# Fitting a minibinder to a hydrogenase maturation protease

The surface of interest on this bacterial hydrogenase maturation protease lies where a helix near the C-terminus runs alongside several β-strands and their flanking loops. It presents a mixture of nonpolar, polar and charged side chains to a helical minibinder of 89 residues.

Target sequence: MAVVGVGQELNGDDAAGVRVARALLKRQRAGSSDAPRPAPFSLLVVEAAHAPENCTGAVRRFAPDLVLVVDAAEMGDPPGTIRWLDWREAAGFDASTHTLSVSMLARYLIAELSCEVGVIGIQVQNTSLGAPVSPPVRRAIGSVCRGLTTLLLGVHAPSTPGEA

Starting binder sequence: SRERRRRNFKLIIQILILIIQLDGGEDRESIIEKIKKVLKKFKKEFKGNDDDIKKIMKKVLKAIEKGGDTDKLIELLNKLRQRILRQIQ

Structure prediction before any mutation:
Amino acid sequence: MAVVGVGQELNGDDAAGVRVARALLKRQRAGSSDAPRPAPFSLLVVEAAHAPENCTGAVRRFAPDLVLVVDAAEMGDPPGTIRWLDWREAAGFDASTHTLSVSMLARYLIAELSCEVGVIGIQVQNTSLGAPVSPPVRRAIGSVCRGLTTLLLGVHAPSTPGEA
Amino acid sequence: SRERRRRNFKLIIQILILIIQLDGGEDRESIIEKIKKVLKKFKKEFKGNDDDIKKIMKKVLKAIEKGGDTDKLIELLNKLRQRILRQIQ
């Protein structure tokens, strides 16, 4: 399982995916120091930022079965709206601040790894250079990070054969 | 199967997003329709015989029919998510 945060931190709400990934990494590091237990389920978290092509080596070496991409998007919704997107549809919702589209990243990873790719889109309000993350997007970042922490980190499943 | 694990995991993430949207104050009627669509798709595609998942799904649909109690709906959706997660793990 890999989580990939994409976006340009300098462009306001376009930082959303990177901020989710950074917050999740911080929680992963804090949790891992408590007890060295066999994990029935492995997780890679990557801050891919504005250059997601630079993370492909690390993701390929980890060889996940499922990749979640967290990305800022223009979806025509109220700011801070969170959607699950098919990666093929993500090309229609890409924010204009990225050099590589999420759909192109997904296509590359699927070709290399035969993995599944899912996209969590966060509706932007302001992506101007130097803008802060807007309040509704900041709340959405917190909500997504808490949800992923609970799903991926907060549920430390017992060592069951069904996970292997 | 590997395909079943991937479908169940995708469903769990969809349920998680619906819970986040309910807690975040999005329009409840819109979210309720999304919940119905997700459960209908899951019922069609899920061929497992887990009676506990089927029971929780019925409780979710019943809570939707009664209306009013968002906290109960969130509780039931969390139970559903946790039960499906156990089948993946």
């Amino acid at each position: 399982m890999a989580v990939v945060g994409v976006g340009q931190e300098l462009n306001g709400d376009d930082a959303a995916g990177v901020r989710v990934a950074r917050a999740l990494l911080k929680r992963q590091r804090a949790g891992s120091s408590d007890a060295p237990r066999p994990a029935p389920f492995s997780l890679l978290v990557v801050e891919a930022a504005h250059a997601p092509e630079n993370c492909t080596g690390a993701v390929r070496r980890f060889a996940p079965d499922l990749v979640l991409v967290v990305d800022a998007a223009e979806m025509g919704d109220p700011p801070g709206t969170i959607r699950w997107l098919d990666w093929r549809e993500a090309a229609g919702f890409d924010a204009s601040t990225h050099t590589l589209s999420v759909s192109m990243l997904a296509r590359y990873l699927i070709a290399e790894l035969s993995c599944e790719v899912g996209v969590i889109g966060i509706q932007v309000q302001n992506t101007s250079l130097g803008a802060p993350v807007s309040p509704p997007v900041r709340r959405a970042i917190g909500s997504v990070c808490r949800g992923l922490t609970t799903l991926l980190l907060g549920v430390h499943a017992p060592s069951t054969p069904g996970e292997a | 199967s590997r395909e079943r694990r991937r479908r169940n995991f995708k469903l769990i993430i969809q349920i998680l997003i619906l819970i986040i949207q309910l807690d975040g104050g999005e329009d409840r009627e819109s979210i309720i329709e999304k919940i119905k669509k997700v459960l209908k798709k899951f019922k069609k595609e899920f061929k497992g015989n887990d009676d506990d998942i089927k029971k929780i799904m019925k409780k979710v649909l019943k809570a939707i029919e009664k209306g009013g109690d968002t906290d109960k709906l969130i509780e039931l959706l969390n139970k559903l998510r946790q039960r499906i997660l156990r089948q993946i793990q």

All structures and effects described here come from computational prediction, not from measurement. Each design is compared with the baseline, the best binder up to that point. The first baseline is the starting sequence, which has no reliably predicted position on the target.

## Design 1: R5Y and L16H

Binder Arg5 and Leu16, both in helix 1, have no dependable contacts to begin with. Looking at R5Y with L16H, the predicted binding verdict is unfavorable. The binder still finds no settled position, so contacts cannot explain the decline. Neither change is kept.

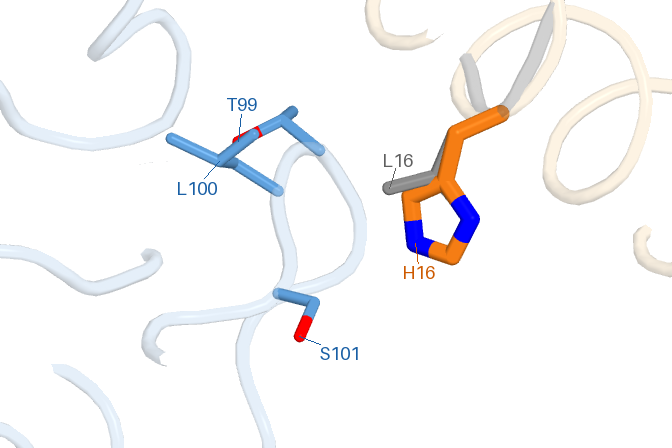
L16H near target Thr99, Leu100 and Ser101, with the old binder overlaid on the new pose (old side chain gray, new orange, target residues blue). In every panel, a dashed line is a polar contact in that particular model; the text counts only contacts that most of the models share.

## Design 2: Q89P

Gln89, the binder's last residue, lies in a loop with no established partner. In the presence of Q89P, predicted binding appears essentially unaffected. The placement remains uncertain, and the baseline stands.

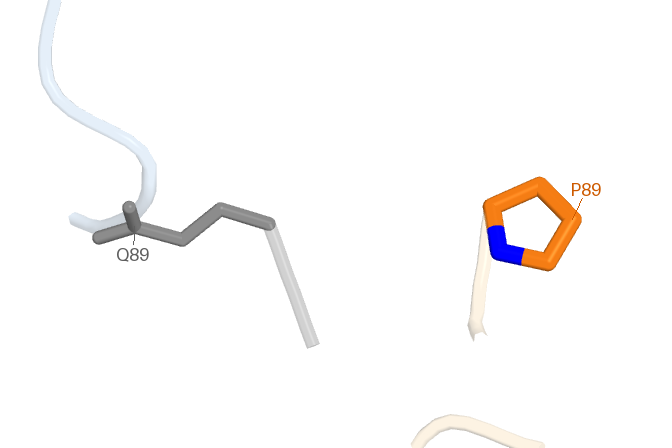
Q89P, with the old binder overlaid on the new pose and no target residue close enough to draw.

## Design 3: K10T and I17L

Binder Lys10 and Ile17 lie along helix 1, as yet without defined contacts. Together, K10T and I17L are a predicted gain for binding. A credible complex emerges, with Thr10 against target Trp84 and Leu17 against Trp84 and Ile120. Threonine's methyl group and leucine's nonpolar side chain plausibly suit this hydrophobic patch, though their contributions cannot be separated. Both enter the baseline.

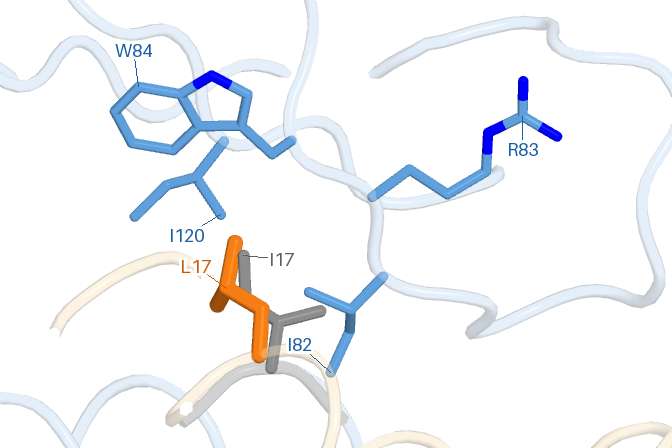
I17L beside target Ile82, Arg83, Trp84 and Ile120.

## Design 4: S30Q and N78D

Neither binder Ser30 in helix 2 nor Asn78 in helix 4 touches the target consistently. For this pair, the computed verdict is favorable. The binder shifts, and Asp78 meets target Thr150 while Gln30 remains unengaged. Binder Ile74 now rests on target Gly147 and Thr150, and binder Arg6 hydrogen-bonds to the backbone of target Asp65. Better seating of helix 4 may account for the gain. Both changes are retained.

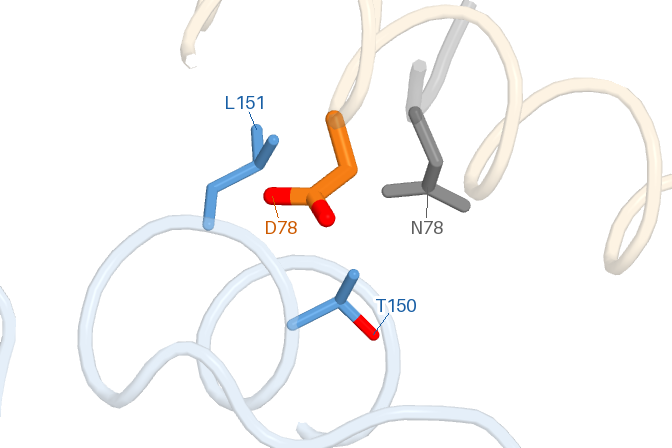
N78D near target Thr150 and Leu151, with the old binder overlaid on the new pose.

## Design 5: L77F

Binder Leu77, in helix 4, only grazes target Leu151. With L77F, predicted binding appears greatly diminished. Phenylalanine gets no better grip, and helix 1 rearranges its contacts. Binder Arg2 and Ile13 gain partners, but Arg6 loses its backbone hydrogen bond, Ile12 leaves target Leu151, and Ile20 leaves target Val144. The bulkier ring may disturb the packing of the binder's own helices. Leucine stays.

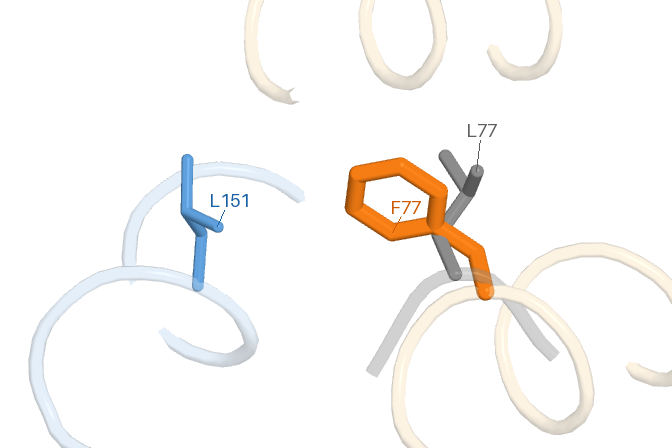
L77F next to target Leu151.

## Design 6: I13K and I74V

Binder Ile13 lies against target Trp84, and binder Ile74 against target Gly147 and Thr150. The two changes are a large predicted loss for binding. In a different pose, Lys13 still touches Trp84, while Val74 retains only Thr150. Placing a charge among nonpolar residues is probably costly, and the shorter valine may add to the penalty. Both are discarded.

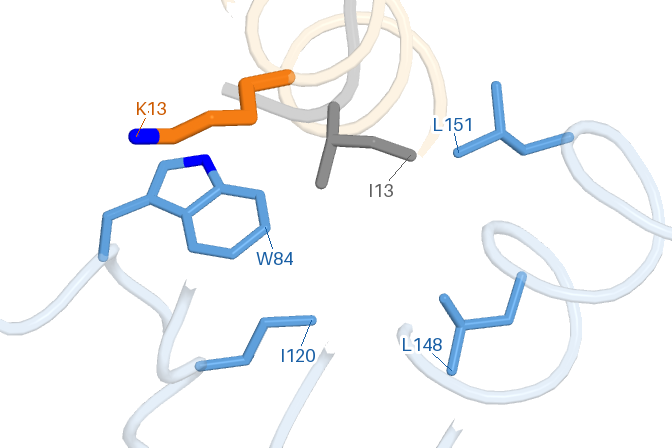
I13K among target Trp84, Ile120, Leu148 and Leu151.

## Design 7: I20Y and R81S

Binder Ile20 nestles against target Ile82, Ser143 and Val144. Binder Arg81, in helix 4, contacts target Pro40 and Leu151 and hydrogen-bonds to the latter's backbone. Here the modelled binding verdict is unfavorable. Tyr20 trades Ile82 and Val144 for target Arg146 and Gly147, suggesting that it is too large for the original niche. Ser81 only skims Leu151. Binder Ile74 also disengages, although Leu85 reaches target Phe41. The baseline is unchanged.

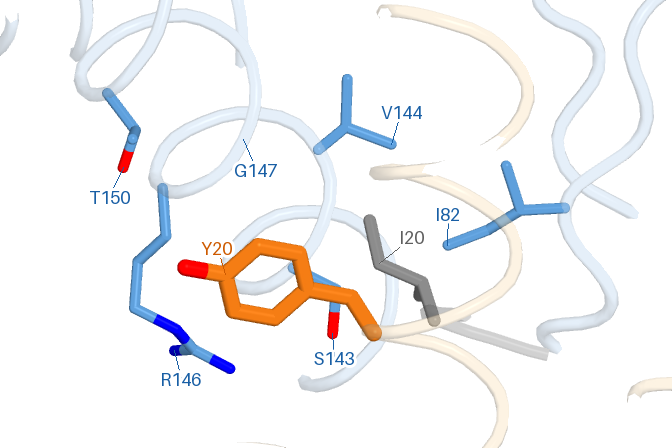
I20Y with target Ile82, Ser143, Val144, Arg146, Gly147 and Thr150.

## Design 8: E26M

Glu26, in a binder loop, brushes target Pro78 and Thr81. In the presence of E26M, predicted binding appears greatly enhanced. Methionine makes no consistent target contact, so the effect is probably indirect. Nearby binder Asp23 gains a hydrogen bond to target Ser143 and a salt bridge to Arg146, and binder Arg2 pairs with target Asp65. These may outweigh binder Arg81's release of target Leu151. Met26 joins the baseline.

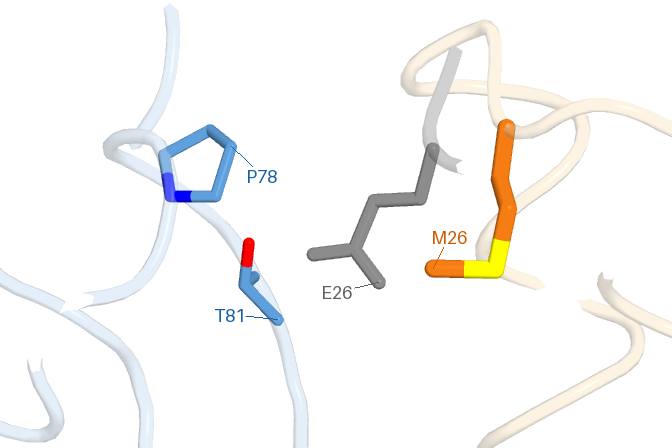
E26M near target Pro78 and Thr81.

## Design 9: I13T and Q21H

Binder Ile13 touches target Trp84, while binder Gln21 lies against target Ile82 and hydrogen-bonds to its backbone. I13T with Q21H is a large computed loss for binding. No reliable pose survives. Threonine offers less nonpolar surface, and histidine may not reproduce the geometry of glutamine's hydrogen bond. Neither is adopted.

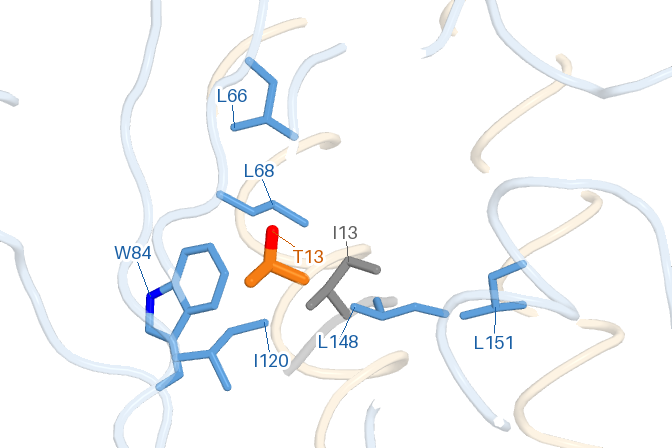
I13T overlaid on the earlier pose, among target Leu66, Leu68, Trp84, Ile120, Leu148 and Leu151.

## Design 10: T10K and E75K

Binder Thr10 rests on target Trp84, and binder Glu75, in helix 4, on target His156. Looking at these changes, the predicted verdict is unfavorable. Both lysines preserve those contacts, and Lys10 adds a salt bridge to target Glu116. The contacts do not explain the loss, a reminder that an extra ion pair need not help. Both changes are dropped.

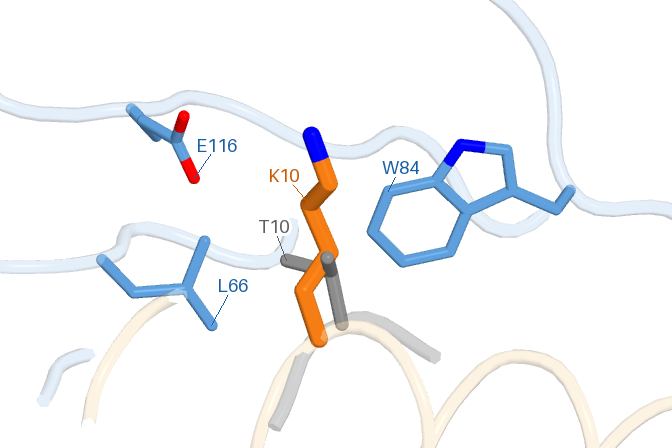
T10K beside target Leu66, Trp84 and Glu116.

## Design 11: D51P

Binder Asp51 sits in helix 3 without a lasting target contact. With D51P, modelled binding appears sharply diminished. Pro51 is equally unengaged, yet the pose shifts. Binder Met26 reaches target Thr81, but Ile20 loses target Val144 and Asp23 loses target Ser143 and Arg146. Proline lacks a backbone amide hydrogen and may distort the helix, affecting the interface from a distance. Aspartate remains.

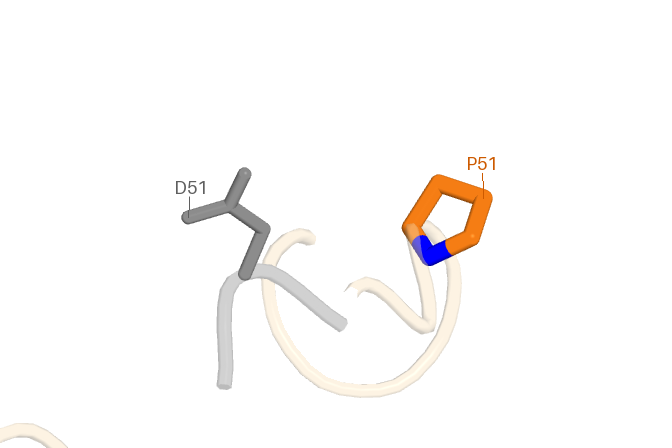
D51P, with the old binder overlaid on the new pose and no target residue within drawing range.

## Design 12: R6E and I12V

Binder Arg6 hydrogen-bonds to the backbones of target Asp65 and Ser114, while binder Ile12 lightly touches target Leu151. This pair is a large predicted loss for binding. Glu6 loses those bonds and places negative charge near target Asp65 and Glu116, making repulsion a likely contributor. Val12 settles against Leu151, but binder Ile20 again leaves target Val144 and Asp23 loses its polar partners. The baseline holds.

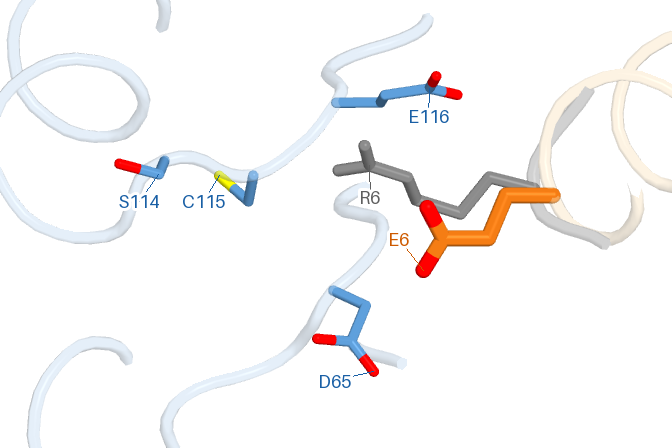
R6E facing target Asp65, Ser114, Cys115 and Glu116.

## Design 13: Q21R and T70N

Binder Gln21 hydrogen-bonds to target Ile82, and binder Thr70, in helix 4, has marginal contact with target Arg146. The computed verdict on the pair is strongly unfavorable. The binder's placement becomes uncertain. As in design 9, losing glutamine's backbone bond is a plausible cause, but both designs carry a second change. Neither substitution is kept.

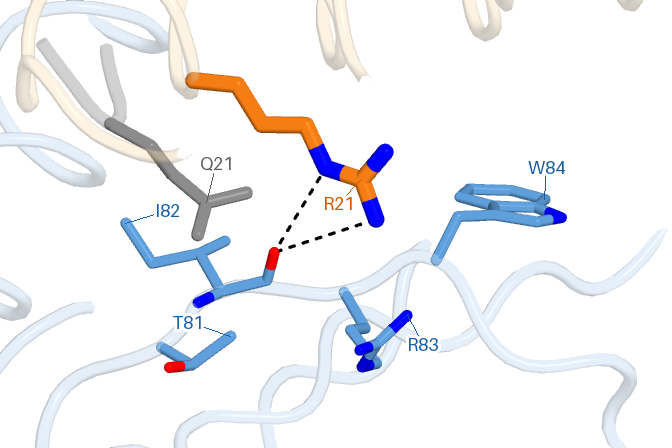
Q21R near target Thr81, Ile82, Arg83 and Trp84.

## Design 14: R2L and I20F

Binder Arg2 forms a salt bridge with target Asp65, and binder Ile20 fits against target Ile82, Ser143 and Val144. In the presence of R2L and I20F, predicted binding appears greatly diminished. No dependable complex forms. Leucine cannot make the ion pair, and phenylalanine, like tyrosine earlier, may be too bulky at position 20. Both are set aside.

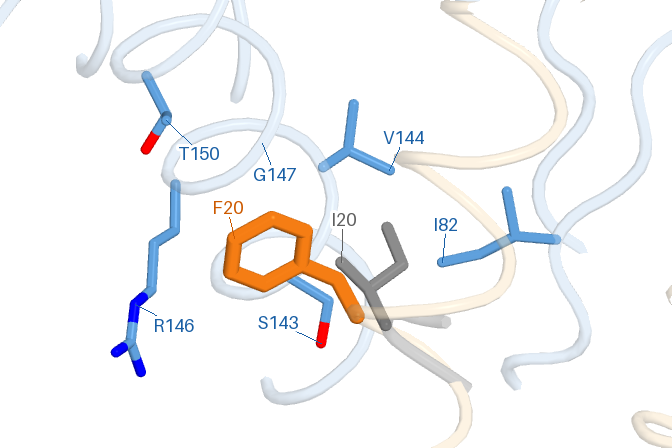
I20F with target Ile82, Ser143, Val144, Arg146, Gly147 and Thr150.

## Design 15: F9I and I88T

Binder Phe9, in helix 1, contacts target Met1, Phe41 and Leu152, whereas binder Ile88, in helix 4, has no regular partner. F9I with I88T is a predicted gain for binding. Ile9 keeps only Phe41, Thr88 remains unengaged, and binder Arg81 recovers its hydrogen bond to the backbone of target Leu151. A compact side chain may let the helices seat better, though neither change is tested alone. Both enter the baseline.

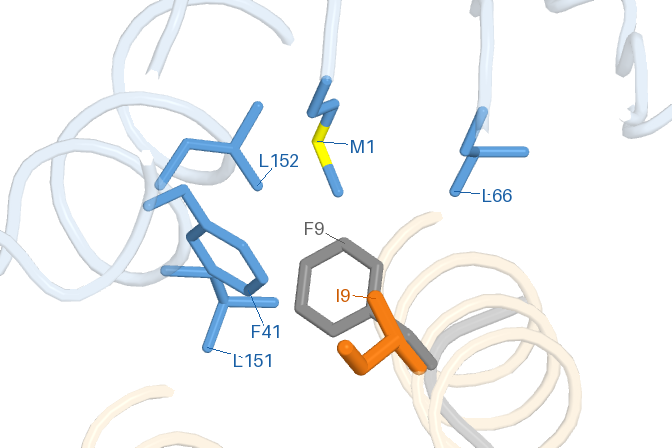
F9I among target Met1, Phe41, Leu66, Leu151 and Leu152.

## Design 16: R5Y and L17I

Binder Arg5 skims target Pro40 and Phe41, while binder Leu17 lies against target Ile82, Trp84 and Ile120. Here the predicted verdict is strongly unfavorable. Tyr5 engages Phe41, and Ile17 exchanges Ile82 for target Arg83. Binder Ile74 gains target Gly147, but binder Arg6 and Gln21 lose their backbone bonds to target Asp65 and Ile82. Either the new ring or isoleucine's branching near the backbone could displace helix 1. The baseline stands.

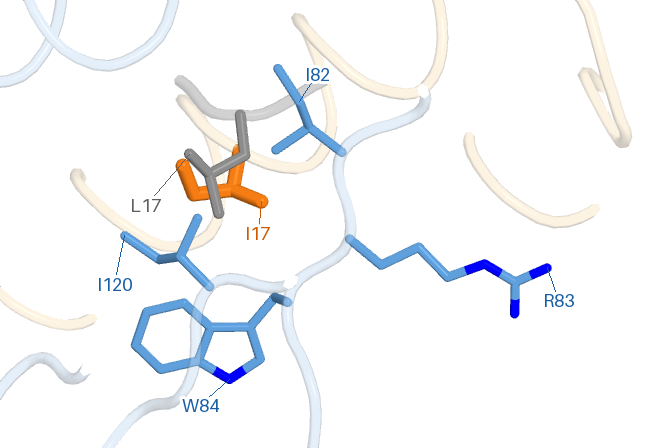
L17I beside target Ile82, Arg83, Trp84 and Ile120.

## Design 17: I9L and M26Q

Binder Ile9 touches target Phe41, and binder Met26 has no stable contact. With I9L and M26Q, modelled binding appears greatly diminished. Leu9 additionally reaches target Met1 and Leu66, Gln26 grazes target Pro78, and binder Gln21 gains target Thr81. However, binder Arg6, Ile20 and Asp23 lose interactions with target Asp65, Val144 and Ser143, respectively. The new contacts seem to come at the expense of the overall fit. Neither change is retained.

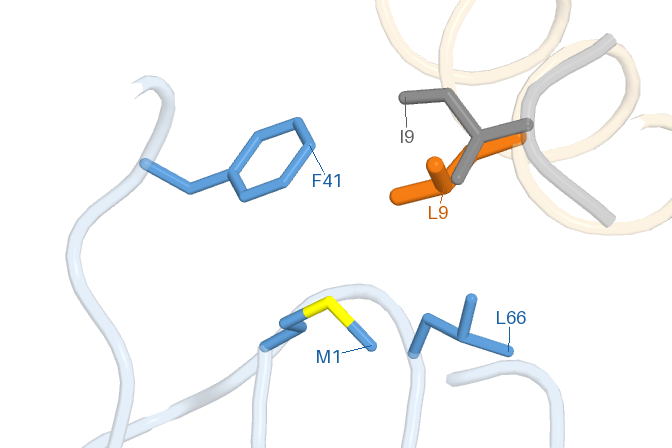
I9L near target Met1, Phe41 and Leu66.

## What this target asks of a binder

Design 15 is the best overall, combining F9I, K10T, I17L, E26M, S30Q, N78D and I88T. Its predicted binding is far better than that of the starting sequence, and its interface is modelled with confidence.

Best binder sequence: SRERRRRNITLIIQILLLIIQLDGGMDREQIIEKIKKVLKKFKKEFKGNDDDIKKIMKKVLKAIEKGGDTDKLIELLDKLRQRILRQTQ

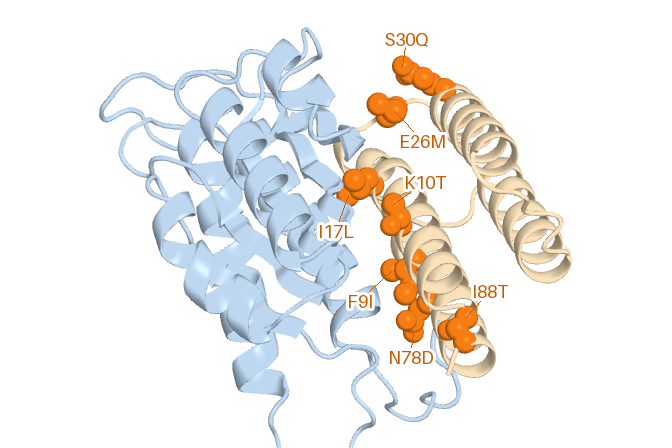
The complete complex, with the target pale blue, the binder pale orange and side chains that differ from the start as orange spheres.

The predictions favor a largely aliphatic face on binder helix 1. Thr10, Ile13 and Leu17 gather around target Trp84, Ile9 meets target Phe41, Ile12 and Leu16 cover target Leu151, and Ile20 fits between target Ile82 and Val144.

Polar groups frame this face. At one end, binder Arg6 supplies positive charge to target Asp65 and Glu116. At the other, the amide of binder Gln21 bonds to the backbone of target Ile82, while acidic binder Asp23 and Asp71 pair with target Arg146. Helix 4 adds Ile74 and Asp78 against target Thr150, and the long Arg81 reaches the backbone of target Leu151.

The clearest single-change evidence favors methionine over glutamate at binder position 26 and argues against phenylalanine at 77 and proline at 51. More tentatively, paired changes argue against an acid at 6, polar residues at 13, aromatic rings at 5 or 20, and replacing Leu17 or Gln21.